A phenylalanine in a loop, met by a proline and another phenylalanine from the antibody, is the landmark of this site on the EsaC protein analog (Listeria type 3) from Bacillota. Nothing here is measured: structures and binding effects are all computational predictions.

Target: MSKLLPIGSVVQLKNGQVKIMIINRYPLYDNKGEIGYLDYSGCVYPFGMTDNQACFFNNEDIEKVWFEGYIDESEEEMQVTIEDELSQIPYPKYSLADL

Starting antibody Fv: VH: QVQLPESGPRLVKPSETLSLTCSVSGESITAGPNYWTWIRQHPGKGLEWIGNIINFGSANYSPSLKTRLTISIDTSKNQFYLRLNSATAADTAVYYCARSKLTFYGGAIDHFVMGVWGQGTTVTVSS VL: DIVMTQSPLSLPVTPGEPASISCRSSQSLRRSLGVIFLDWYLQKPGQSPQLLIYLASNRFSGVPDRFSGSGSGTYFTLKISRVEAEDVGVYYCMQTLQYPYTFGQGTKVEIK

Backbone model:
């Protein structure tokens, strides 16, 4: 149905000061001992992953897509795999308000 | 480990340009998303934010100084600079540089914290 | 510009007793998701400022747990549960919601 943005996409978050490059889809997040997931994790463009810090967010937190990442057959297959595995995730979906 | 020594002339004549250097040691100025910040403190007074700059981005300036102020980075020297044109006695202060380091709070809220400061350098503007 | 006003400006303290410093902003420092963009600094005599508290209530690395921060949209408090001699200096609040970032005028804490 709806696809997640591909990794390598660069976005602006609604309340963010920096550009974020997406590095994972459906990452797990440990919220003070309670595991859930979000749509994405990302790092700061153009610096990459620094200090092992990633930010976590959902589609609704994105204000603008600056660049959509590379899409080929392997990304198309990964989208199918991700959607299939999502139905099997034994954790709740978090919003930023939950954090 | 990260240190931010300030340097530059202690005495500046009125109408001349006040120029300061902050040398960054212990990390590369391009290593991460940091704002490189100038703060000053007038004699016997409190702290005043002057401006900042992020690598690969533009500078932000205090509106009261904006017409006279330039902040710049030289990545090859691992330094950032303050230039304040047309100095007056009102510019006499201790000048600090600081590193405002990115952190994410509550998942995605970016916040820059000034956790590392230089030792400060006193600049006097006088005839 | 957001004006930050501290109270008191001078705070004589007795070691071992609690201390409280307040800071008020001319407009709310609360953004969406409820985060408050207010930091606290201490400048000890003859030293550069050092960060104590960020985002109203989070202790910076290495800051003793006797320091705590709290607040609402326009009113903020820094508390020291038991003052020690090393806690003397000038305390500043600073807003980081919008440029230009602005400090309060400072609260000088000194031993009675």
């Amino acid at each position: 149905m709806s696809k997640l943005l591909p990794i390598g996409s660069v976005v602006q978050l609604k309340n963010g000061q920096v550009k974020i490059m997406i590095i994972n889809r459906y990452p797990l997040y440990d919220n003070k001992g309670e595991i859930g997931y979000l749509d994405y994790s990302g790092c700061v463009y153009p610096f990459g992953m620094t200090d092992n810090q990633a930010c976590f967010f959902n589609n609704e937190d994105i204000e603008k897509v600056w660049f959509e990442g590379y899409i080929d057959e392997s990304e198309e297959e990964m989208q199918v795999t991700i959607e299939d595995e999502l139905s099997q995730i034994p954790y709740p979906k978090y919003s930023l308000a939950d954090l | 480990q990260v240190q931010l020594p300030e340097s530059g002339p202690r005495l500046v004549k009125p109408s001349e340009t006040l120029s300061l250097t902050c040398s960054v040691s212990g990390e590369s100025i391009t290593a991460g998303p940091n704002y490189w910040t100038w703060i000053r403190q007038h004699p016997g007074k409190g702290l005043e934010w002057i401006g900042n700059i992020i690598n690969f981005g533009s500078a932000n300036y205090s509106p009261s100084l904006k017409t006279r102020l330039t902040i710049s980075i030289d990545t090859s020297k691992n330094q950032f600079y303050l230039r304040l044109n047309s100095a007056t006695a009102a510019d006499t202060a201790v000048y600090y540089c600081a590193r405002s380091k990115l952190t994410f709070y509550g998942g995605a809220i970016d916040h820059f914290v000034m956790g590392v400061w230089g030792q400060g350098t006193t600049v006097t503007v006088s005839s | 510009d957001i004006v930050m006003t501290q109270s008191p400006l001078s705070l004589p303290v007795t070691p071992g007793e609690p201390a409280s410093i307040s800071c008020r902003s001319s407009q709310s420092l609360r953004r969406s998701l409820g985060v408050i963009f207010l930091d606290w600094y201490l400048q000890k005599p003859g030293q550069s400022p050092q960060l104590l508290i960020y985002l109203a209530s989070n202790r910076f690395s290495g800051v003793p747990d006797r320091f705590s921060g709290s607040g609402s949209g326009t009113y903020f408090t820094l508390k020291i549960s038991r003052v020690e001699a090393e806690d003397v200096g000038v305390y500043y609040c600073m807003q980081t919601l919008q440029y230009p970032y602005t400090f309060g005028q400072g609260t000088k804490v000194e031993i009675k």

Numbering runs sequentially along each chain. That landmark is target F47, and its partners are VH P33 and VH F56. CDR-H3 supplies most other contacts, running along the target strand that holds C55 and F56 and reaching the target's N15 to V18 loop. Each variant is compared with the reference, meaning the best design so far.

Swap in N to F at VH position 55, G to N at VH position 107 and R to K at VL position 31, and the binder ends up weaker in the prediction. VH F55 packs on target F47, which the asparagine only grazed. VH N107 keeps the glycine's backbone hydrogen bond to target F56 and adds packing and a hydrogen bond with target Y29. VL 31 stays marginal. Elsewhere some packing is gained, but VH F104 loses target A54 and VL L33 loses target A97. No single mutation can be blamed, and none is kept.

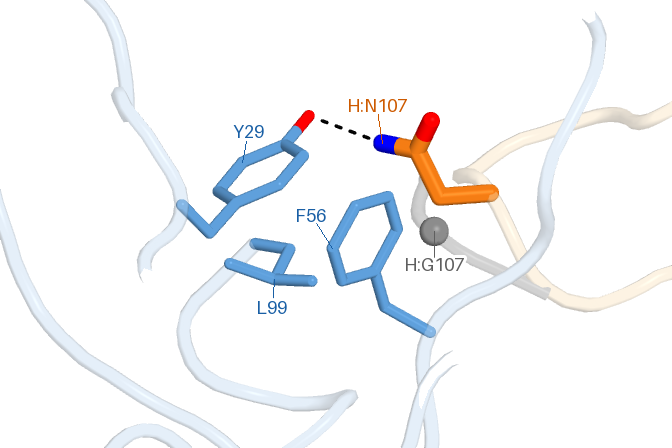
G to N at VH position 107 near target Y29, F56 and L99, with the old side chain gray, the new one orange and the target blue. These views use one predicted model apiece and draw its polar contacts as dashes; only those that persist from model to model count as bonds in the text.

The variant with G to W at VH position 106, S to T at VL position 32 and Y to A at VL position 101, set against the reference, is a far weaker predicted binder. Originally VL S32 hydrogen-bonds to target N15, while the other two positions only brush the target. The variant has no reliable pose. Tryptophan may be too bulky here, but it is not tested alone, and the starting design stays.

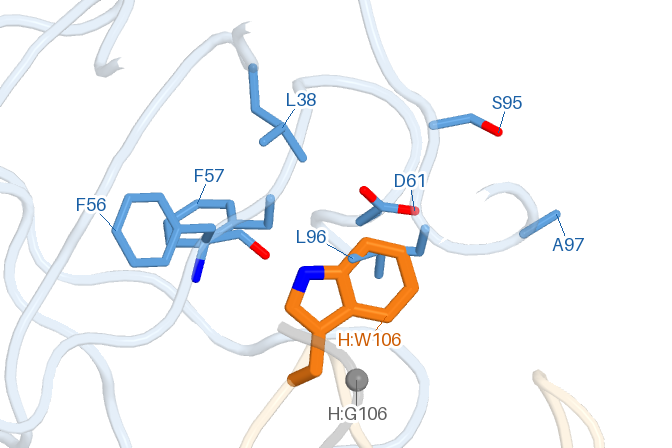
G to W at VH position 106, laid onto the earlier pose, near target L38, F56, F57 and L96.

Predicted binding under G to K at VH position 106 is improved. The glycine barely reaches target Y29, L96 and L99, whereas lysine packs on L99. Its flexible hydrocarbon stem probably suits that leucine while leaving the charge free to face water. This becomes the reference.

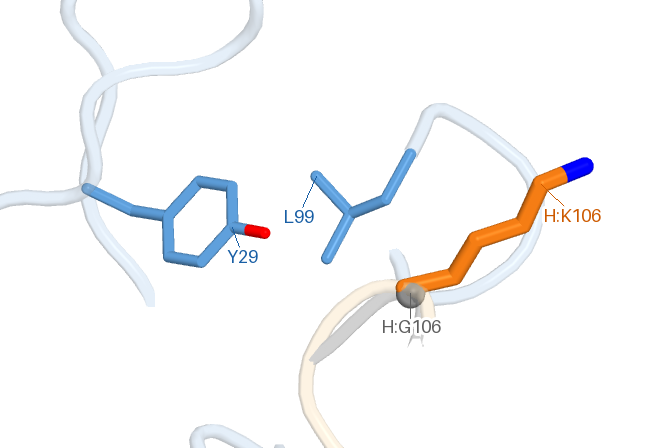
G to K at VH position 106, with target Y29 and L99.

Given D to F at VH position 110, the model would expect sharply diminished binding. The aspartate lies against target G16 and Q17 and hydrogen-bonds to Q17 and the backbone of that loop. Phenylalanine yields no trustworthy pose, plausibly because a bulky ring cannot satisfy those polar groups. It is dropped.

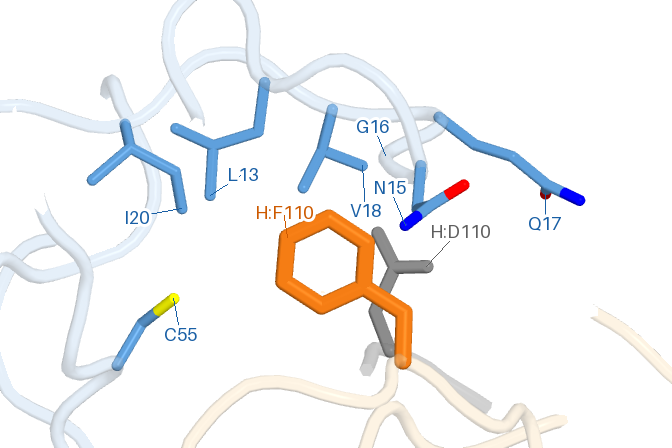
D to F at VH position 110, beside target N15, G16, Q17 and V18.

With V to K at VH position 113, the binder appears in the model to bind more tightly. Neither side chain holds a steady target contact. VL R31 newly packs on target N15, so the effect may be indirect, but the contacts do not really explain it. The lysine is carried forward.

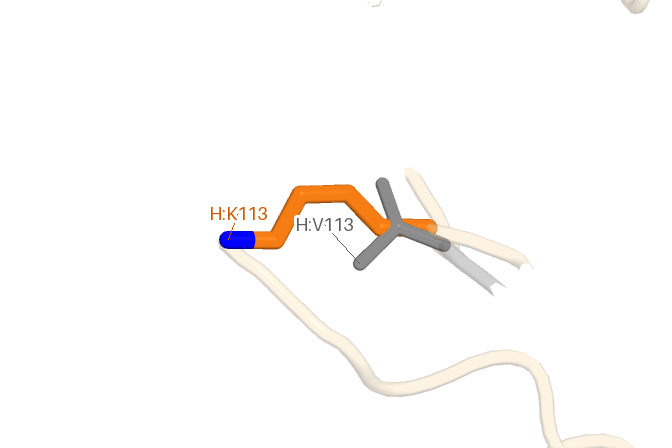
V to K at VH position 113, with no target residue close enough to draw.

Next to the reference, the variant with F to P at VH position 112 is predicted to bind worse. Phenylalanine packs on target Q17 and V18, and proline has no lasting contact. VH Y35 and L102 pick up contacts with those residues, but VH L102 loses its backbone hydrogen bond to target Q53, and VH D110 its bond to the target Q17 backbone. Proline probably reshapes CDR-H3 as well as removing the ring, so phenylalanine stays.

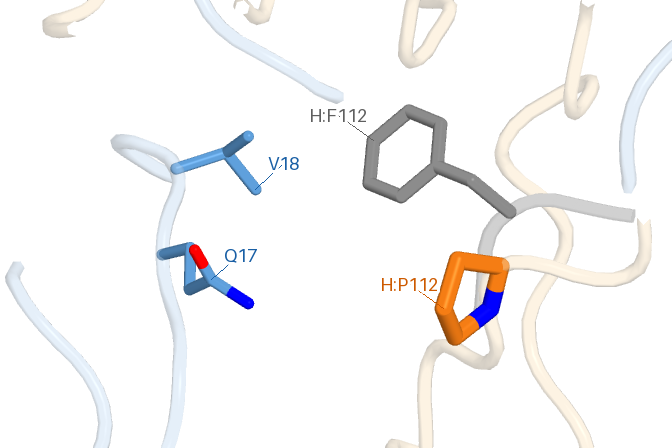
F to P at VH position 112, with target Q17 and V18.

Swap in F to V at VH position 104, and the predicted binding ends up far weaker. The ring sits against target I20, V44, A54 and C55, a hydrophobic patch built from strand and loop residues. Valine keeps the backbone hydrogen bond to target Q53 but packs only on Q53 and C55, and VH K106 loses target L99. Valine seems too short to fill this patch, and the reference is unchanged.

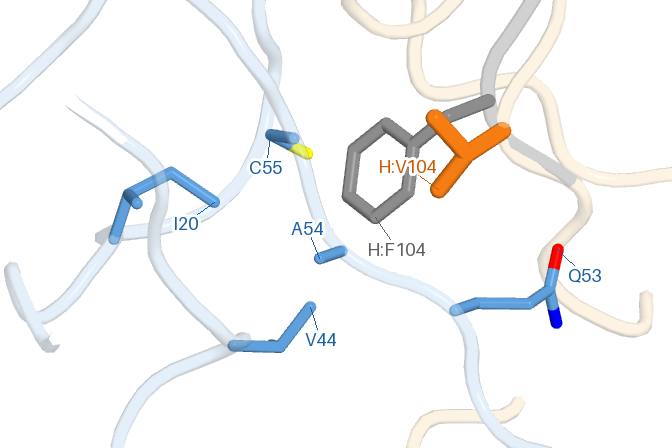
F to V at VH position 104, among target I20, V44, Q53, A54 and C55.

The variant with T to I at VH position 103, set against the reference, is a stronger predicted binder. Both residues merely skim target Q53, and VL S32 even loses its hydrogen bond to target N15. The contacts leave this gain unexplained, but isoleucine joins the reference.

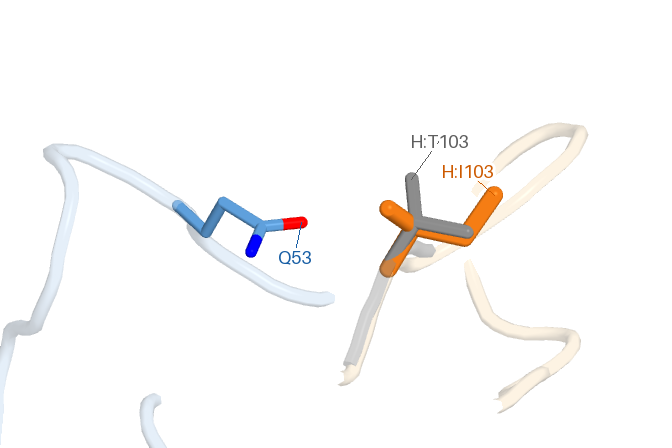
T to I at VH position 103, next to target Q53.

Computed binding under I to L at VH position 54 is essentially preserved. Neither of these similar hydrophobic residues touches the target consistently, so the reference keeps isoleucine.

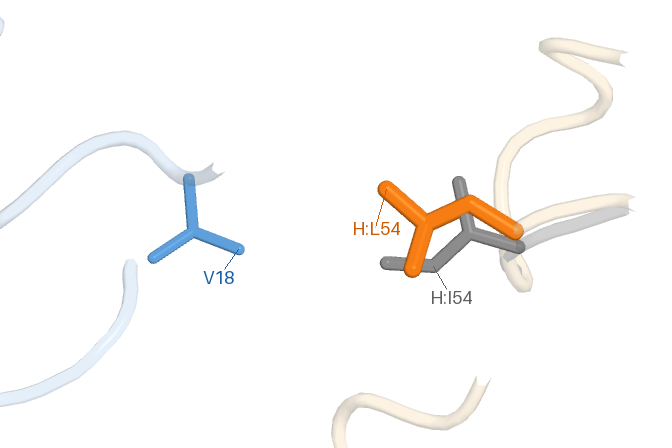
I to L at VH position 54, with target V18.

Given N to L at VH position 55, G to E at VH position 57 and D to Q at VH position 110, the model would expect improved binding. VH L55 packs on target F47, as the asparagine does by this stage, and VH 57 has no steady contact either way. VH Q110 gives up the aspartate's packing on target Q17 and its bond to that side chain, but hydrogen-bonds to the backbone of both Q17 and V18. VH Y35 and VL Y99 now hydrogen-bond to target Q17, and VL S32 regains target N15. This richer polar network may explain the gain, though credit cannot be divided. All three mutations are kept.

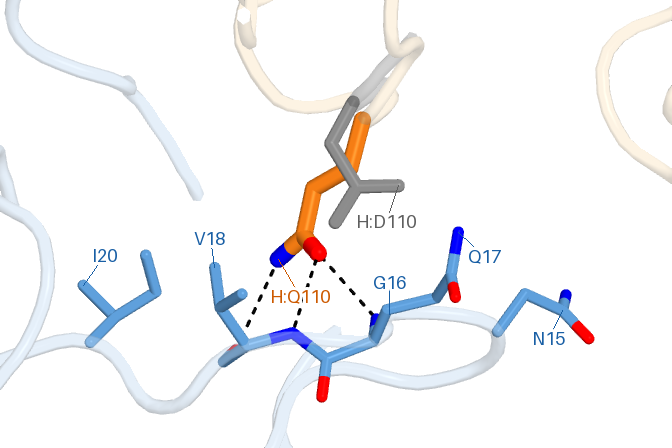
D to Q at VH position 110, beside target N15, G16, Q17 and V18.

With G to Y at VH position 107, the binder appears in the model to bind much less tightly. The backbone hydrogen bond to target F56 survives and the ring packs on target Y29 and F56, but VH K106 loses target L99. The added bulk likely displaces the neighboring lysine, and glycine stays.

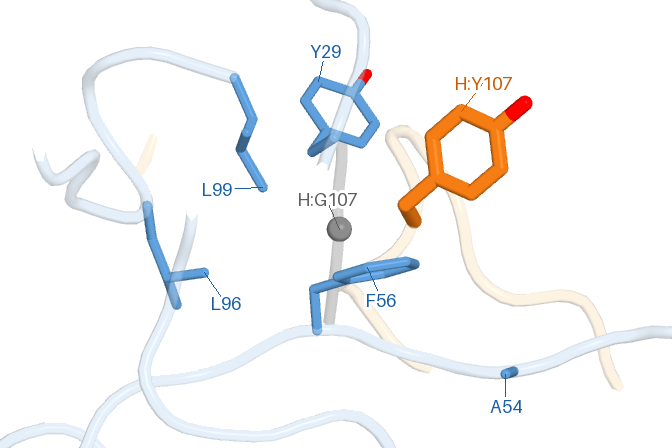
G to Y at VH position 107, near target Y29, F56, L96 and L99.

Next to the reference, the variant with K to I at VH position 101, F to E at VH position 104 and Q to Y at VH position 110 is predicted to bind far worse. No dependable pose emerges. The mutations remove the lysine that forms a salt bridge with target D51, put a charge where the hydrophobic patch takes a ring, and again place an aromatic at the polar loop. Any of these could hurt, and none is adopted.

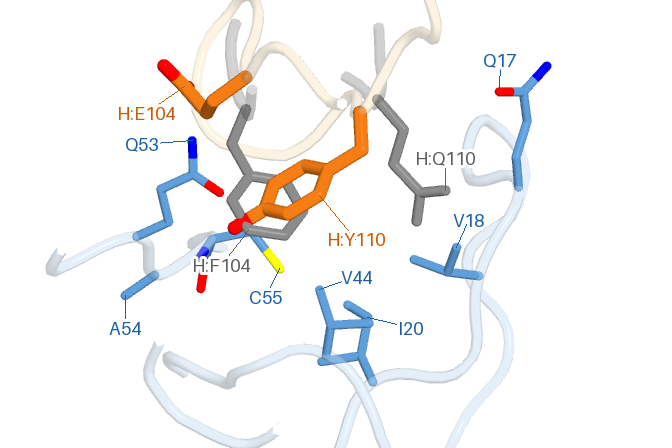
Q to Y at VH position 110 and F to E at VH position 104, with target Q17, V18, I20, V44 and C55.

Swap in Y to F at VL position 101, and the binder ends up predicted to bind much like the reference. Tyrosine hardly meets target Q17, and phenylalanine makes no steady contact. The hydroxyl seems dispensable, and the reference stands.

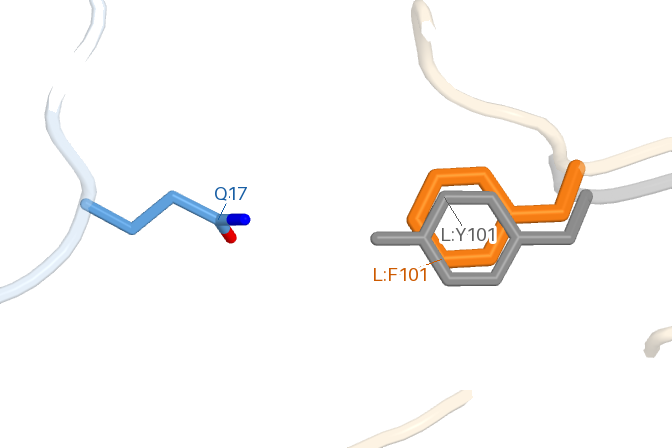
Y to F at VL position 101, with target Q17.

The variant with G to A at VH position 107, set against the reference, is a roughly equivalent predicted binder. Alanine retains the backbone bond to target F56 and packs on target Y29. A methyl group apparently fits without helping, so it is not kept.

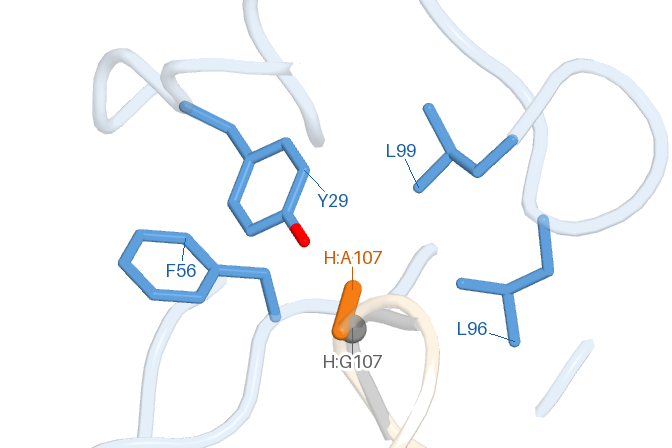
G to A at VH position 107, near target Y29, F56, L96 and L99.

Predicted binding under G to I at VH position 107 is severely impaired. Isoleucine keeps the backbone bond and packs on target Y29, L38, F56, L96 and L99, yet VH K106 again loses L99. Together with the tyrosine, alanine and asparagine variants, this suggests that extra contacts here cannot make up for crowding. Glycine remains.

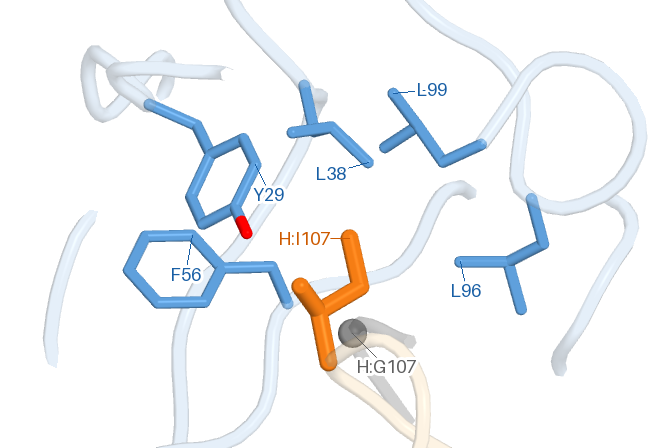
G to I at VH position 107, among target Y29, L38, F56, L96 and L99.

The best design overall carries L55, E57, I103, K106, Q110 and K113, all in VH. It is predicted to bind far better than the start, with a confidently modelled interface.

Final design: VH: QVQLPESGPRLVKPSETLSLTCSVSGESITAGPNYWTWIRQHPGKGLEWIGNIILFESANYSPSLKTRLTISIDTSKNQFYLRLNSATAADTAVYYCARSKLIFYKGAIQHFKMGVWGQGTTVTVSS VL: DIVMTQSPLSLPVTPGEPASISCRSSQSLRRSLGVIFLDWYLQKPGQSPQLLIYLASNRFSGVPDRFSGSGSGTYFTLKISRVEAEDVGVYYCMQTLQYPYTFGQGTKVEIK

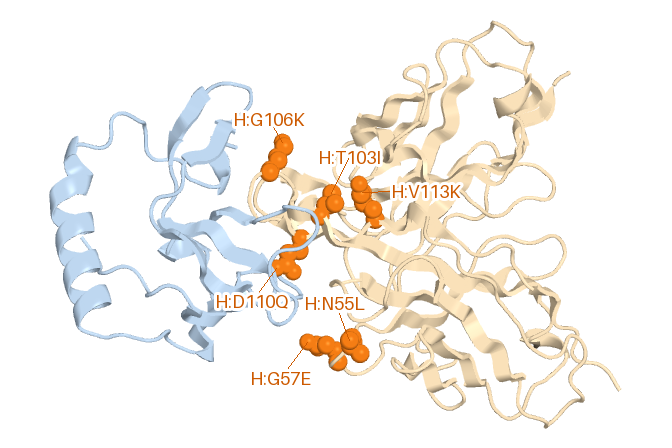
The final complex, with the target pale blue, the binder pale orange and the side chains that differ from the start as orange spheres.

The predictions favor a large hydrophobic ring at VH 104 against target I20, V44, A54 and C55, and backbone hydrogen bonds from CDR-H3 to target Q53 and F56. They favor glycine or alanine at VH 107, with lysine at VH 106 reaching target L99. The target's N15 to V18 loop suits glutamine or aspartate at VH 110 and phenylalanine at VH 112, with hydrogen bonds from VH Y35, VL S32 and VL Y99.

The best model also has VH P33, L55 and F56 around target F47, VH K101 paired with target D51, and VH A108 and VL L33 on target L96, though none of these is tested alone. Isoleucine at VH 103 and lysine at VH 113 are favored for reasons the contacts do not reveal. The predictions argue against bulk at VH 107, aromatics at VH 110, proline at VH 112, and a small or probably a charged side chain at VH 104.